The target was a NIPSNAP family protein from Bacillota.

Target sequence: MIYELRTYYIKPGKMVDIHNRFSNLTIDLFKKHGMNILDFWEDAEGKNIIYYIIEHKDMEAREQHFNSFKKDPEWIEGKRISELNGPIVEKVESVFMKRVPYSPFNKTV

Starting nanobody (VHH), numbered sequentially along the chain: QVQLVETGGGLVQPGGSLRLSCTASGFTSDFKFMTWYRQAPGKQRELVAVIAIKNGGTNYTDSVRGRFTISRDNTKNMVYLQMNSLKPEDTAVYYCNVLLSGSWGQGTQVTVSS

In silico complex, binder last:
Amino acid sequence: MIYELRTYYIKPGKMVDIHNRFSNLTIDLFKKHGMNILDFWEDAEGKNIIYYIIEHKDMEAREQHFNSFKKDPEWIEGKRISELNGPIVEKVESVFMKRVPYSPFNKTV
Amino acid sequence: QVQLVETGGGLVQPGGSLRLSCTASGFTSDFKFMTWYRQAPGKQRELVAVIAIKNGGTNYTDSVRGRFTISRDNTKNMVYLQMNSLKPEDTAVYYCNVLLSGSWGQGTQVTVSS
Repeated sequence: MIYELRTYYIKPGKMVDIHNRFSNLTIDLFKKHGMNILDFWEDAEGKNIIYYIIEHKDMEAREQHFNSFKKDPEWIEGKRISELNGPIVEKVESVFMKRVPYSPFNKTV
Repeated sequence: QVQLVETGGGLVQPGGSLRLSCTASGFTSDFKFMTWYRQAPGKQRELVAVIAIKNGGTNYTDSVRGRFTISRDNTKNMVYLQMNSLKPEDTAVYYCNVLLSGSWGQGTQVTVSS
């Protein structure tokens, strides 16, 4: 298992727009394309930043699922509609991580 | 197949109001957004308003924000566009749509003229 921390830097005035897109479209499409989202957060100090973590089997699965998602006409058209007043996201950063053996979330049966 | 029927257009003076209605039939539960577009003569069809199915969230182009209100009736598969403070530049054929419908209705003509 590998984990991907995704950090979205949101354009000024667009936080409501990005929350609406995630909740109405993107989360459902991630599930449709086989991506397991662990959780979503926003910056606790009011910065225009969203964080979320996806669990992937490996890098091959990550590339396959993301490529499938990016080509989905529902995503392409839904993104266009959500951005009727211009782009929402300034940039996205991605960090790939492995769970360490001492993690309190490494549960035995 | 989704079928879309727009009604409520007409001739109105500047500053007037109209309420457009759209009936969507053949609707599937997977629609994420319902939308209104408009097309003025010689121009491309442009998106003017959107409403999200899940949470009812709305958005508008800046040219209509504060004047137009998109809404829907959850029980009737209908979407509405309340248009207030109408201007000559709002003159167009208005169309509703849903995500990935694959087709358009006939639209409804809105004409704003003194």

All structures and binding effects described here were computed, and none was measured.

The first mutant, F33W in CDR1, sent computed binding sharply down. The binder's F33 had packed against target N24 and L25, whereas the tryptophan mutant could not be placed reliably on the target. The larger ring may not have fitted there.

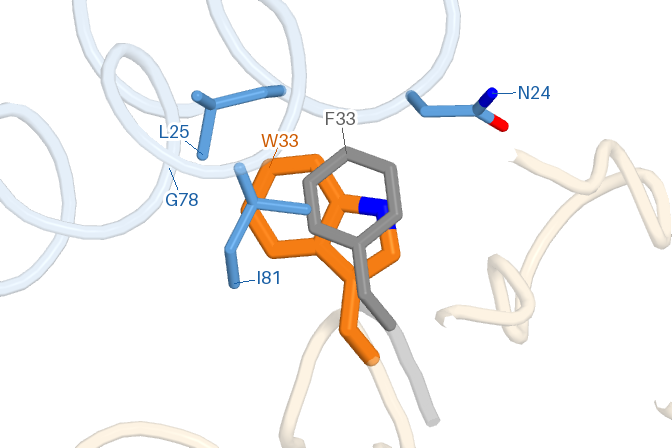
F33W near target N24, L25, G78 and I81, with the old side chain in gray, the new one in orange and target residues in blue. Each close-up shows one of several predicted models, with close polar atoms joined by dashes; the text counts only contacts that most of the models share.

With K32R in CDR1 and L99T in CDR3, computed binding went up, and this mutant became the parent. K32 had formed a salt bridge with target E74. Arginine bridged both D28 and E74 and hydrogen-bonded to the N24 backbone, plausibly because its broad guanidinium group can serve several partners. T99 kept leucine's contact with target E77 and traded E74 for I81. Neither substitution was tested alone.

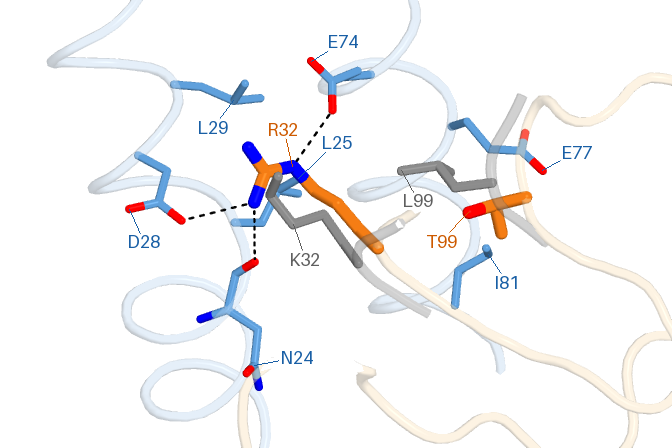
K32R and L99T with target N24, L25, D28, E74, E77 and I81.

Combining F33A with K54L and N59S in CDR2 drove computed binding far down. No dependable pose emerged. Besides removing the ring at 33, this took away the lysine that bound target D28 and the S23 backbone, and shortened the side chain that reached D17 and L84.

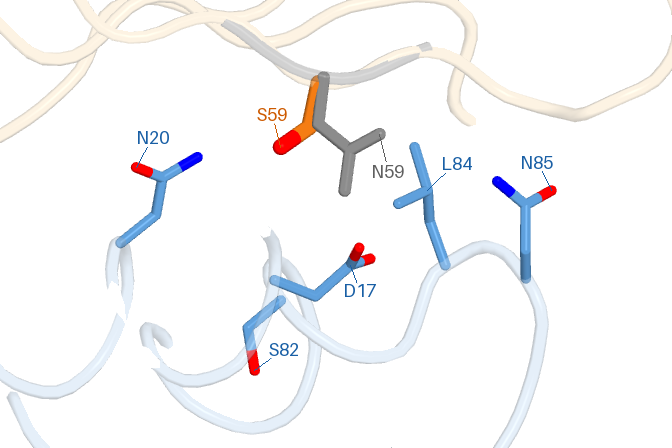
N59S laid onto the parent's pose, near target D17, L84 and N85.

Computed binding fell steeply for D30K, F33L and L100Y. Binder position 30 only grazed target E74 with either charge. L33 touched target I81 instead of N24 and L25, and Y100 kept P73 and E74 but lost E77. The binder's N59 also moved from D17 and L84 to N85, suggesting a shifted interface.

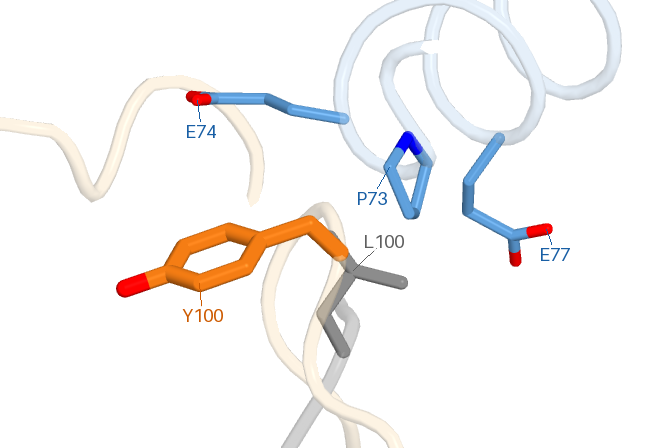
L100Y beside target P73, E74 and E77.

N59Y with T99F brought a large drop in computed binding. Tyrosine exchanged the hydrogen bond to target D17 and the L84 contact for packing on I81 and S82, while F99 added E74 and G78. However, the binder's F33 left N24 and L25, and its framework Y37 lost a hydrogen bond to target R80. The new rings may have displaced better contacts.

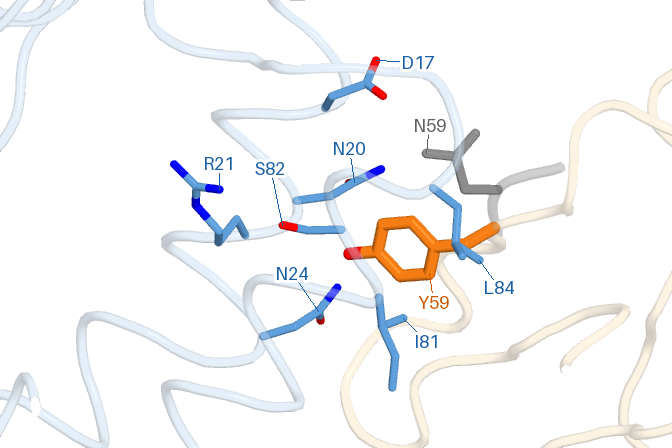
N59Y among target D17, I81, S82 and L84.

The F33H and A52S mutant took computed binding well below the parent's. Its position on the target was uncertain. Both original side chains had rested against target N24, and their more polar replacements may have suited that close packing poorly.

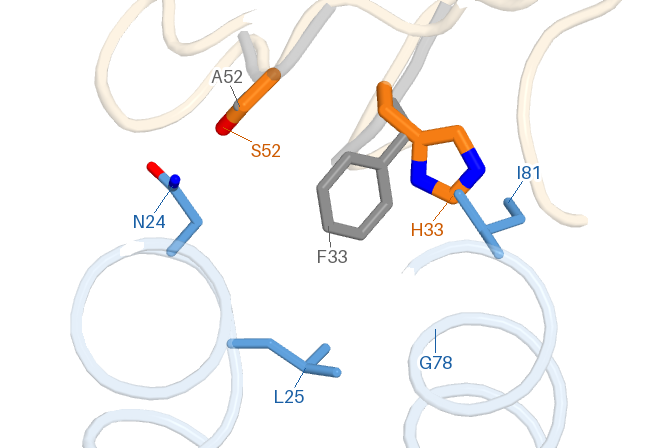
F33H and A52S laid onto the parent's pose, near target N24 and L25.

G57S in CDR2 raised computed binding and was carried forward. Glycine had made no lasting contact, while serine hydrogen-bonded to target N24, whose amide can both donate and accept. That bond probably helped, although the binder's N55 lost one to target S23.

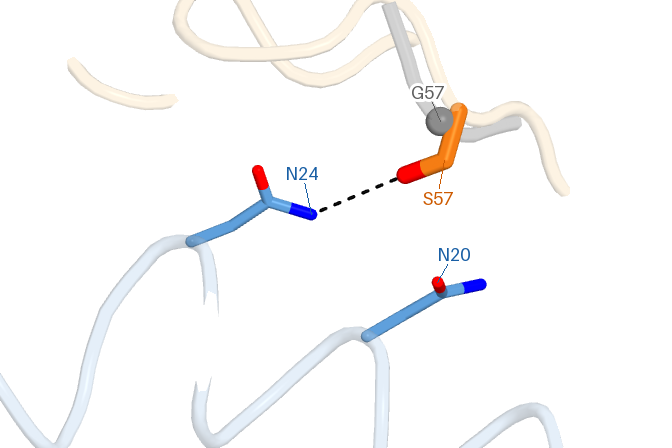
G57S next to target N20 and N24.

Under T35S and L100G, computed binding went down heavily. The binder's T35 had only brushed target I81, but L100 had lain against P73, E74 and E77. Neither replacement held a contact, and the binder's N59 also let go of target D17 and L84.

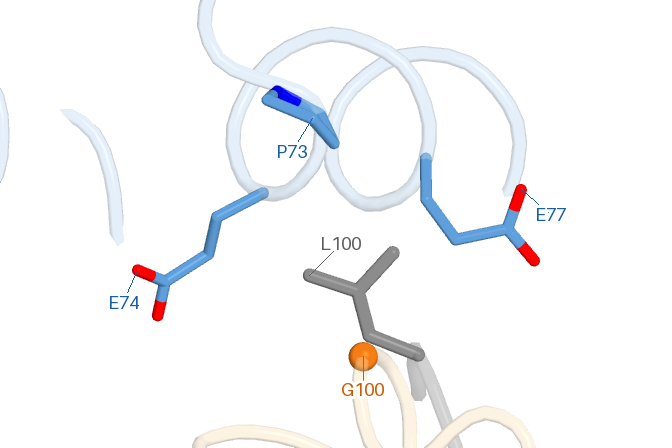
L100G near target P73, E74 and E77.

R32S together with F33L cut computed binding severely. The model found no convincing complex. Serine could not replace arginine's salt bridges to target D28 and E74, and leucine removed the ring next to N24, L25 and I81, so two neighboring anchors were probably weakened at once.

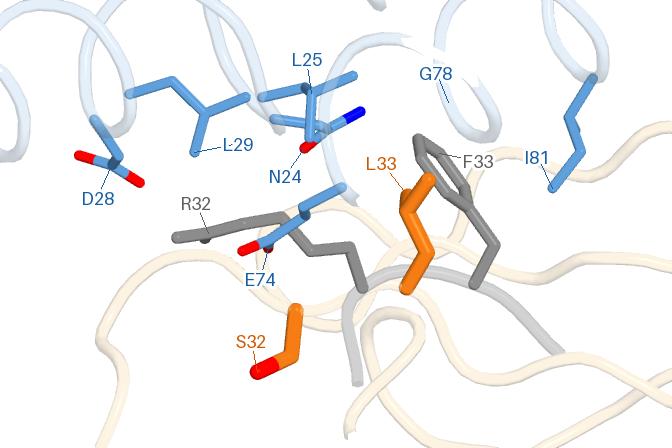
R32S and F33L with target N24, L25, D28, E74 and I81.

G102T in CDR3 left computed binding about level, and the parent stayed. Neither glycine nor threonine engaged the target consistently.

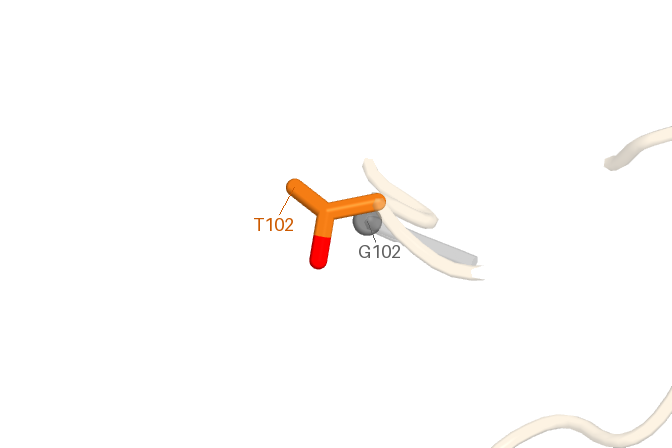
G102T, with no target residue close enough to be drawn.

Computed binding also held steady with S57W and L100I, which were not kept. Tryptophan gave up the hydrogen bond to target N24 but packed on D17 and N20, and isoleucine retained P73 and E74 without E77. The binder's K54 lost its salt bridge to D28, while its N55 gained a hydrogen bond to N20. Gains and losses may have cancelled.

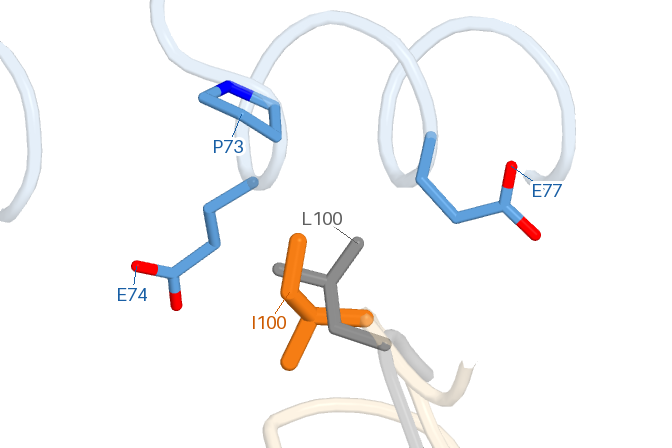
L100I beside target P73, E74 and E77.

T35E, S57T and L100K lowered computed binding greatly. T57 preserved the hydrogen bond to target N24 and added N20 packing. E35 put a charge against the hydrophobic target I81, a possible penalty. K100 touched only E77 and formed no salt bridge, despite the acidic surroundings.

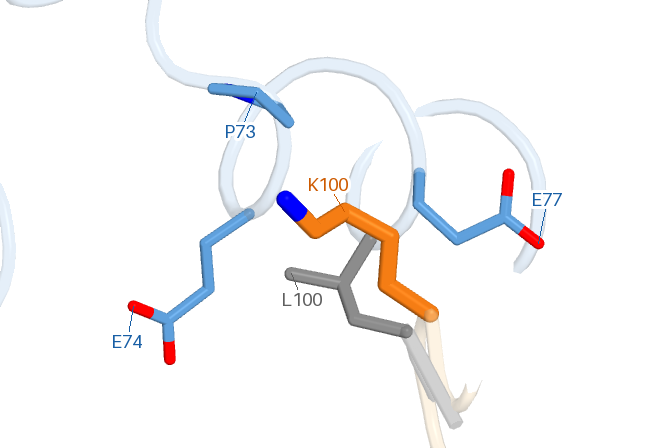
L100K beside target P73, E74 and E77.

With I53V in CDR2 plus L100G and G102T, computed binding went up, giving a new parent. Binder positions 53 and 102 had no regular target contact before or after. G100 replaced leucine's packing with a backbone hydrogen bond to target E77, perhaps by letting the loop approach more closely. That bond had been absent when L100G accompanied T35S, and G102T alone had been neutral, so the gain could not be assigned to one substitution.

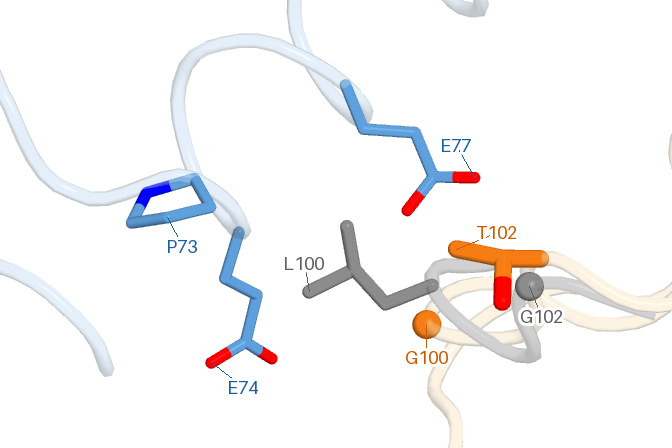
L100G and G102T with target P73, E74 and E77.

F33M moved computed binding down. Methionine kept target L25 but lost N24. The binder's K54 lost its bond to the S23 backbone and its N59 lost D17 and L84, although hydrogen bonds appeared elsewhere to target E77 and N20. A flexible chain seemed to hold the interface less well than the flat ring.

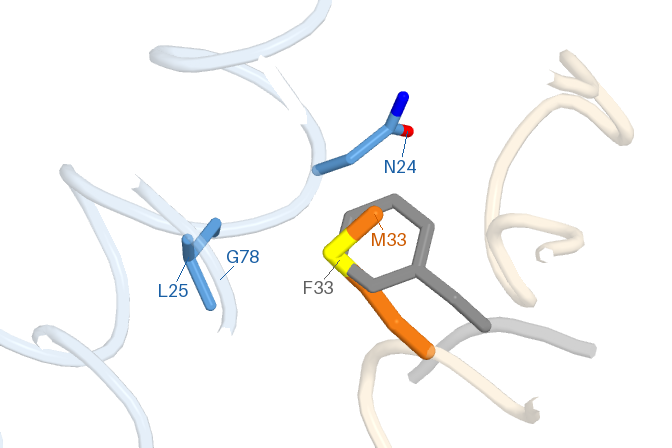
F33M near target N24, L25 and G78.

Computed binding plunged with R32N, F33Q and G100S. No trustworthy pose remained to inspect. The substitutions removed the charge facing target D28 and E74, put a polar group where the ring had met L25, and altered the residue whose backbone bound E77.

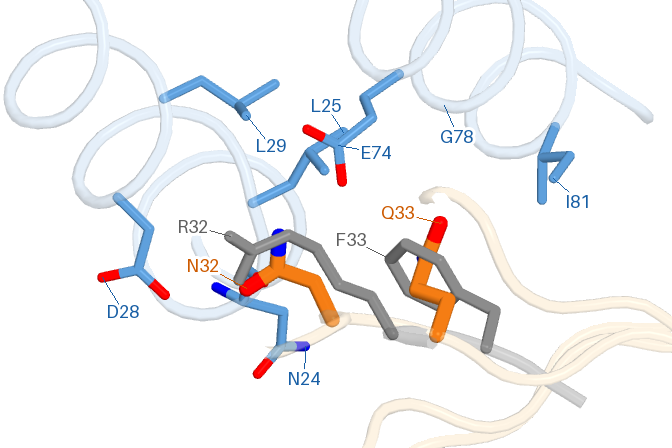
R32N and F33Q with target N24, L25, D28 and E74.

For T35M, K54N and N59G, computed binding went a long way down. The binder's placement was again unresolved. N54 lacked the charge for a salt bridge to target D28, G59 had no side chain to reach D17 or L84, and M35 added bulk near I81. Any of these could have contributed.

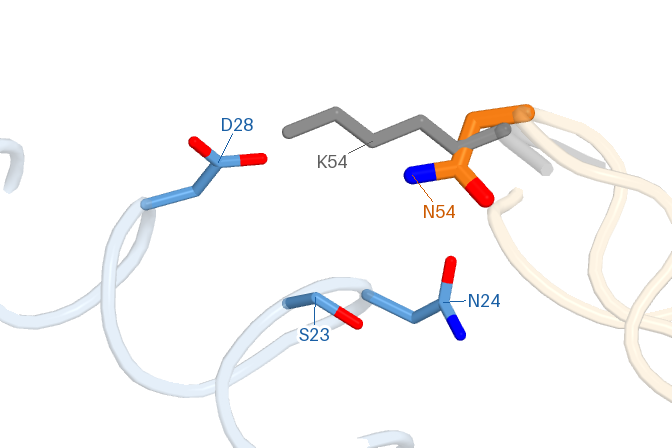
K54N laid onto the parent's pose, near target S23, N24 and D28.

S57T, V98K and G100R reduced computed binding. T57 still bonded to target N24, and K98 lost valine's faint contact with E77. R100 packed on E74 and E77 without a salt bridge, and the backbone bond disappeared. The binder's F31 moved against target E74, E77 and G78, but its R32, N59 and T99 each lost a contact, suggesting a rearrangement with no net benefit.

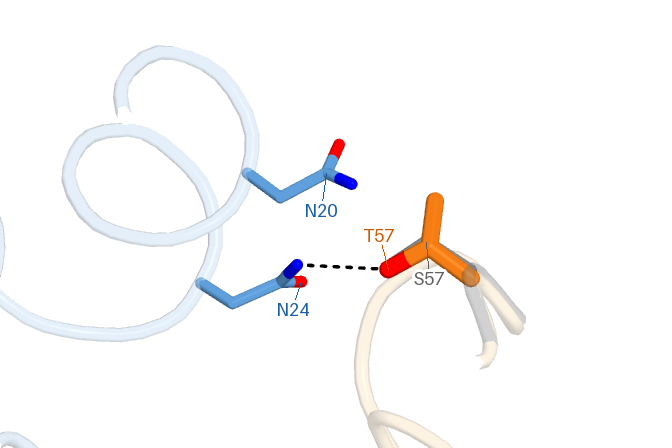
S57T next to target N20 and N24.

Computed binding declined with S57H, T99Y and G100R. H57 switched the hydrogen bond from target N24 to N20. Y99 bonded to the E74 backbone and spread over E77, G78 and I81, while R100 merely touched E74. The additions apparently did not offset losing the backbone bond to E77 and the salt bridge from binder K54 to target D28.

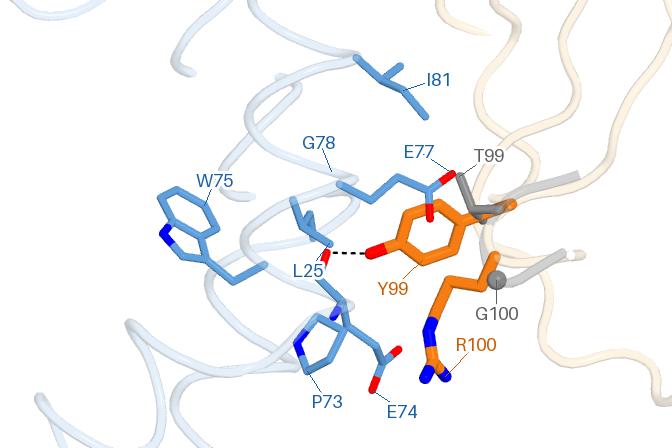
T99Y and G100R with target E74, E77, G78 and I81.

V50I in CDR2 with G100H pushed computed binding down substantially. Isoleucine extended valine's packing on target I81 to L84, and the binder's F33 also gained I81. Histidine touched E74 in place of the backbone bond to E77. That loss may have mattered, but the contacts did not explain the size of the drop.

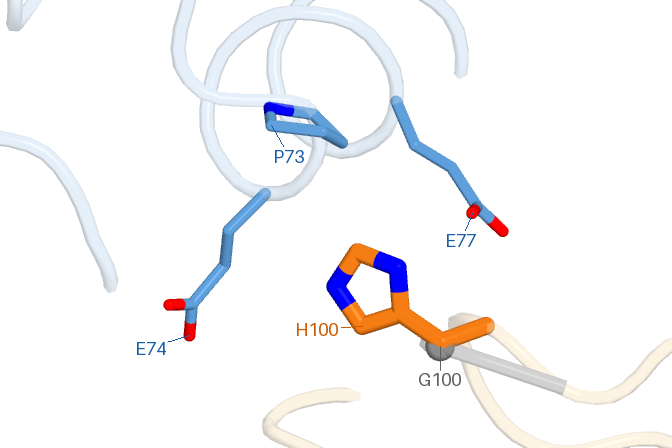
G100H beside target P73, E74 and E77.

The best design carried K32R, I53V, G57S, L99T, L100G and G102T. Its computed binding was far above the starting nanobody's, and its interface was predicted with confidence.

Final sequence: QVQLVETGGGLVQPGGSLRLSCTASGFTSDFRFMTWYRQAPGKQRELVAVIAVKNGSTNYTDSVRGRFTISRDNTKNMVYLQMNSLKPEDTAVYYCNVTGSTSWGQGTQVTVSS

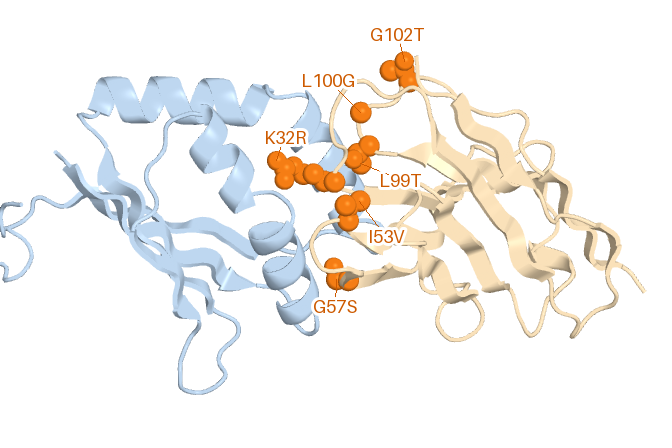
The final complex, with the target in pale blue, the binder in pale orange and side chains that differ from the start as orange spheres.

Overall, the predictions favored a binder with positive side chains facing target D28 and E74, where R32 bridged both and K54 paired with D28. They favored phenylalanine at binder position 33, against target N24 and L25. Every mutant that replaced it lost computed binding, including the single substitutions to tryptophan and methionine.

In CDR2, the favored pattern was small or polar residues around target N24, with A52 packing and N55 and S57 hydrogen-bonding, plus N59 reaching target D17 and L84. The binder's L47 and V50 covered the hydrophobic patch at target I81 and L84. Its framework also contributed, through Y37 to target R80 and the backbones of Y60 and D62 to N85.

In CDR3, the best combination placed small residues, T99 and G100, against target E77, although glycine's benefit depended on its context. The predictions argued against replacing F33, removing the charges at 32 or 54, or changing N59. They also gave no support to aromatics at 99 or to aromatic or basic side chains at 100. Apart from those at position 33, these warnings came only from combined mutants and were therefore less certain.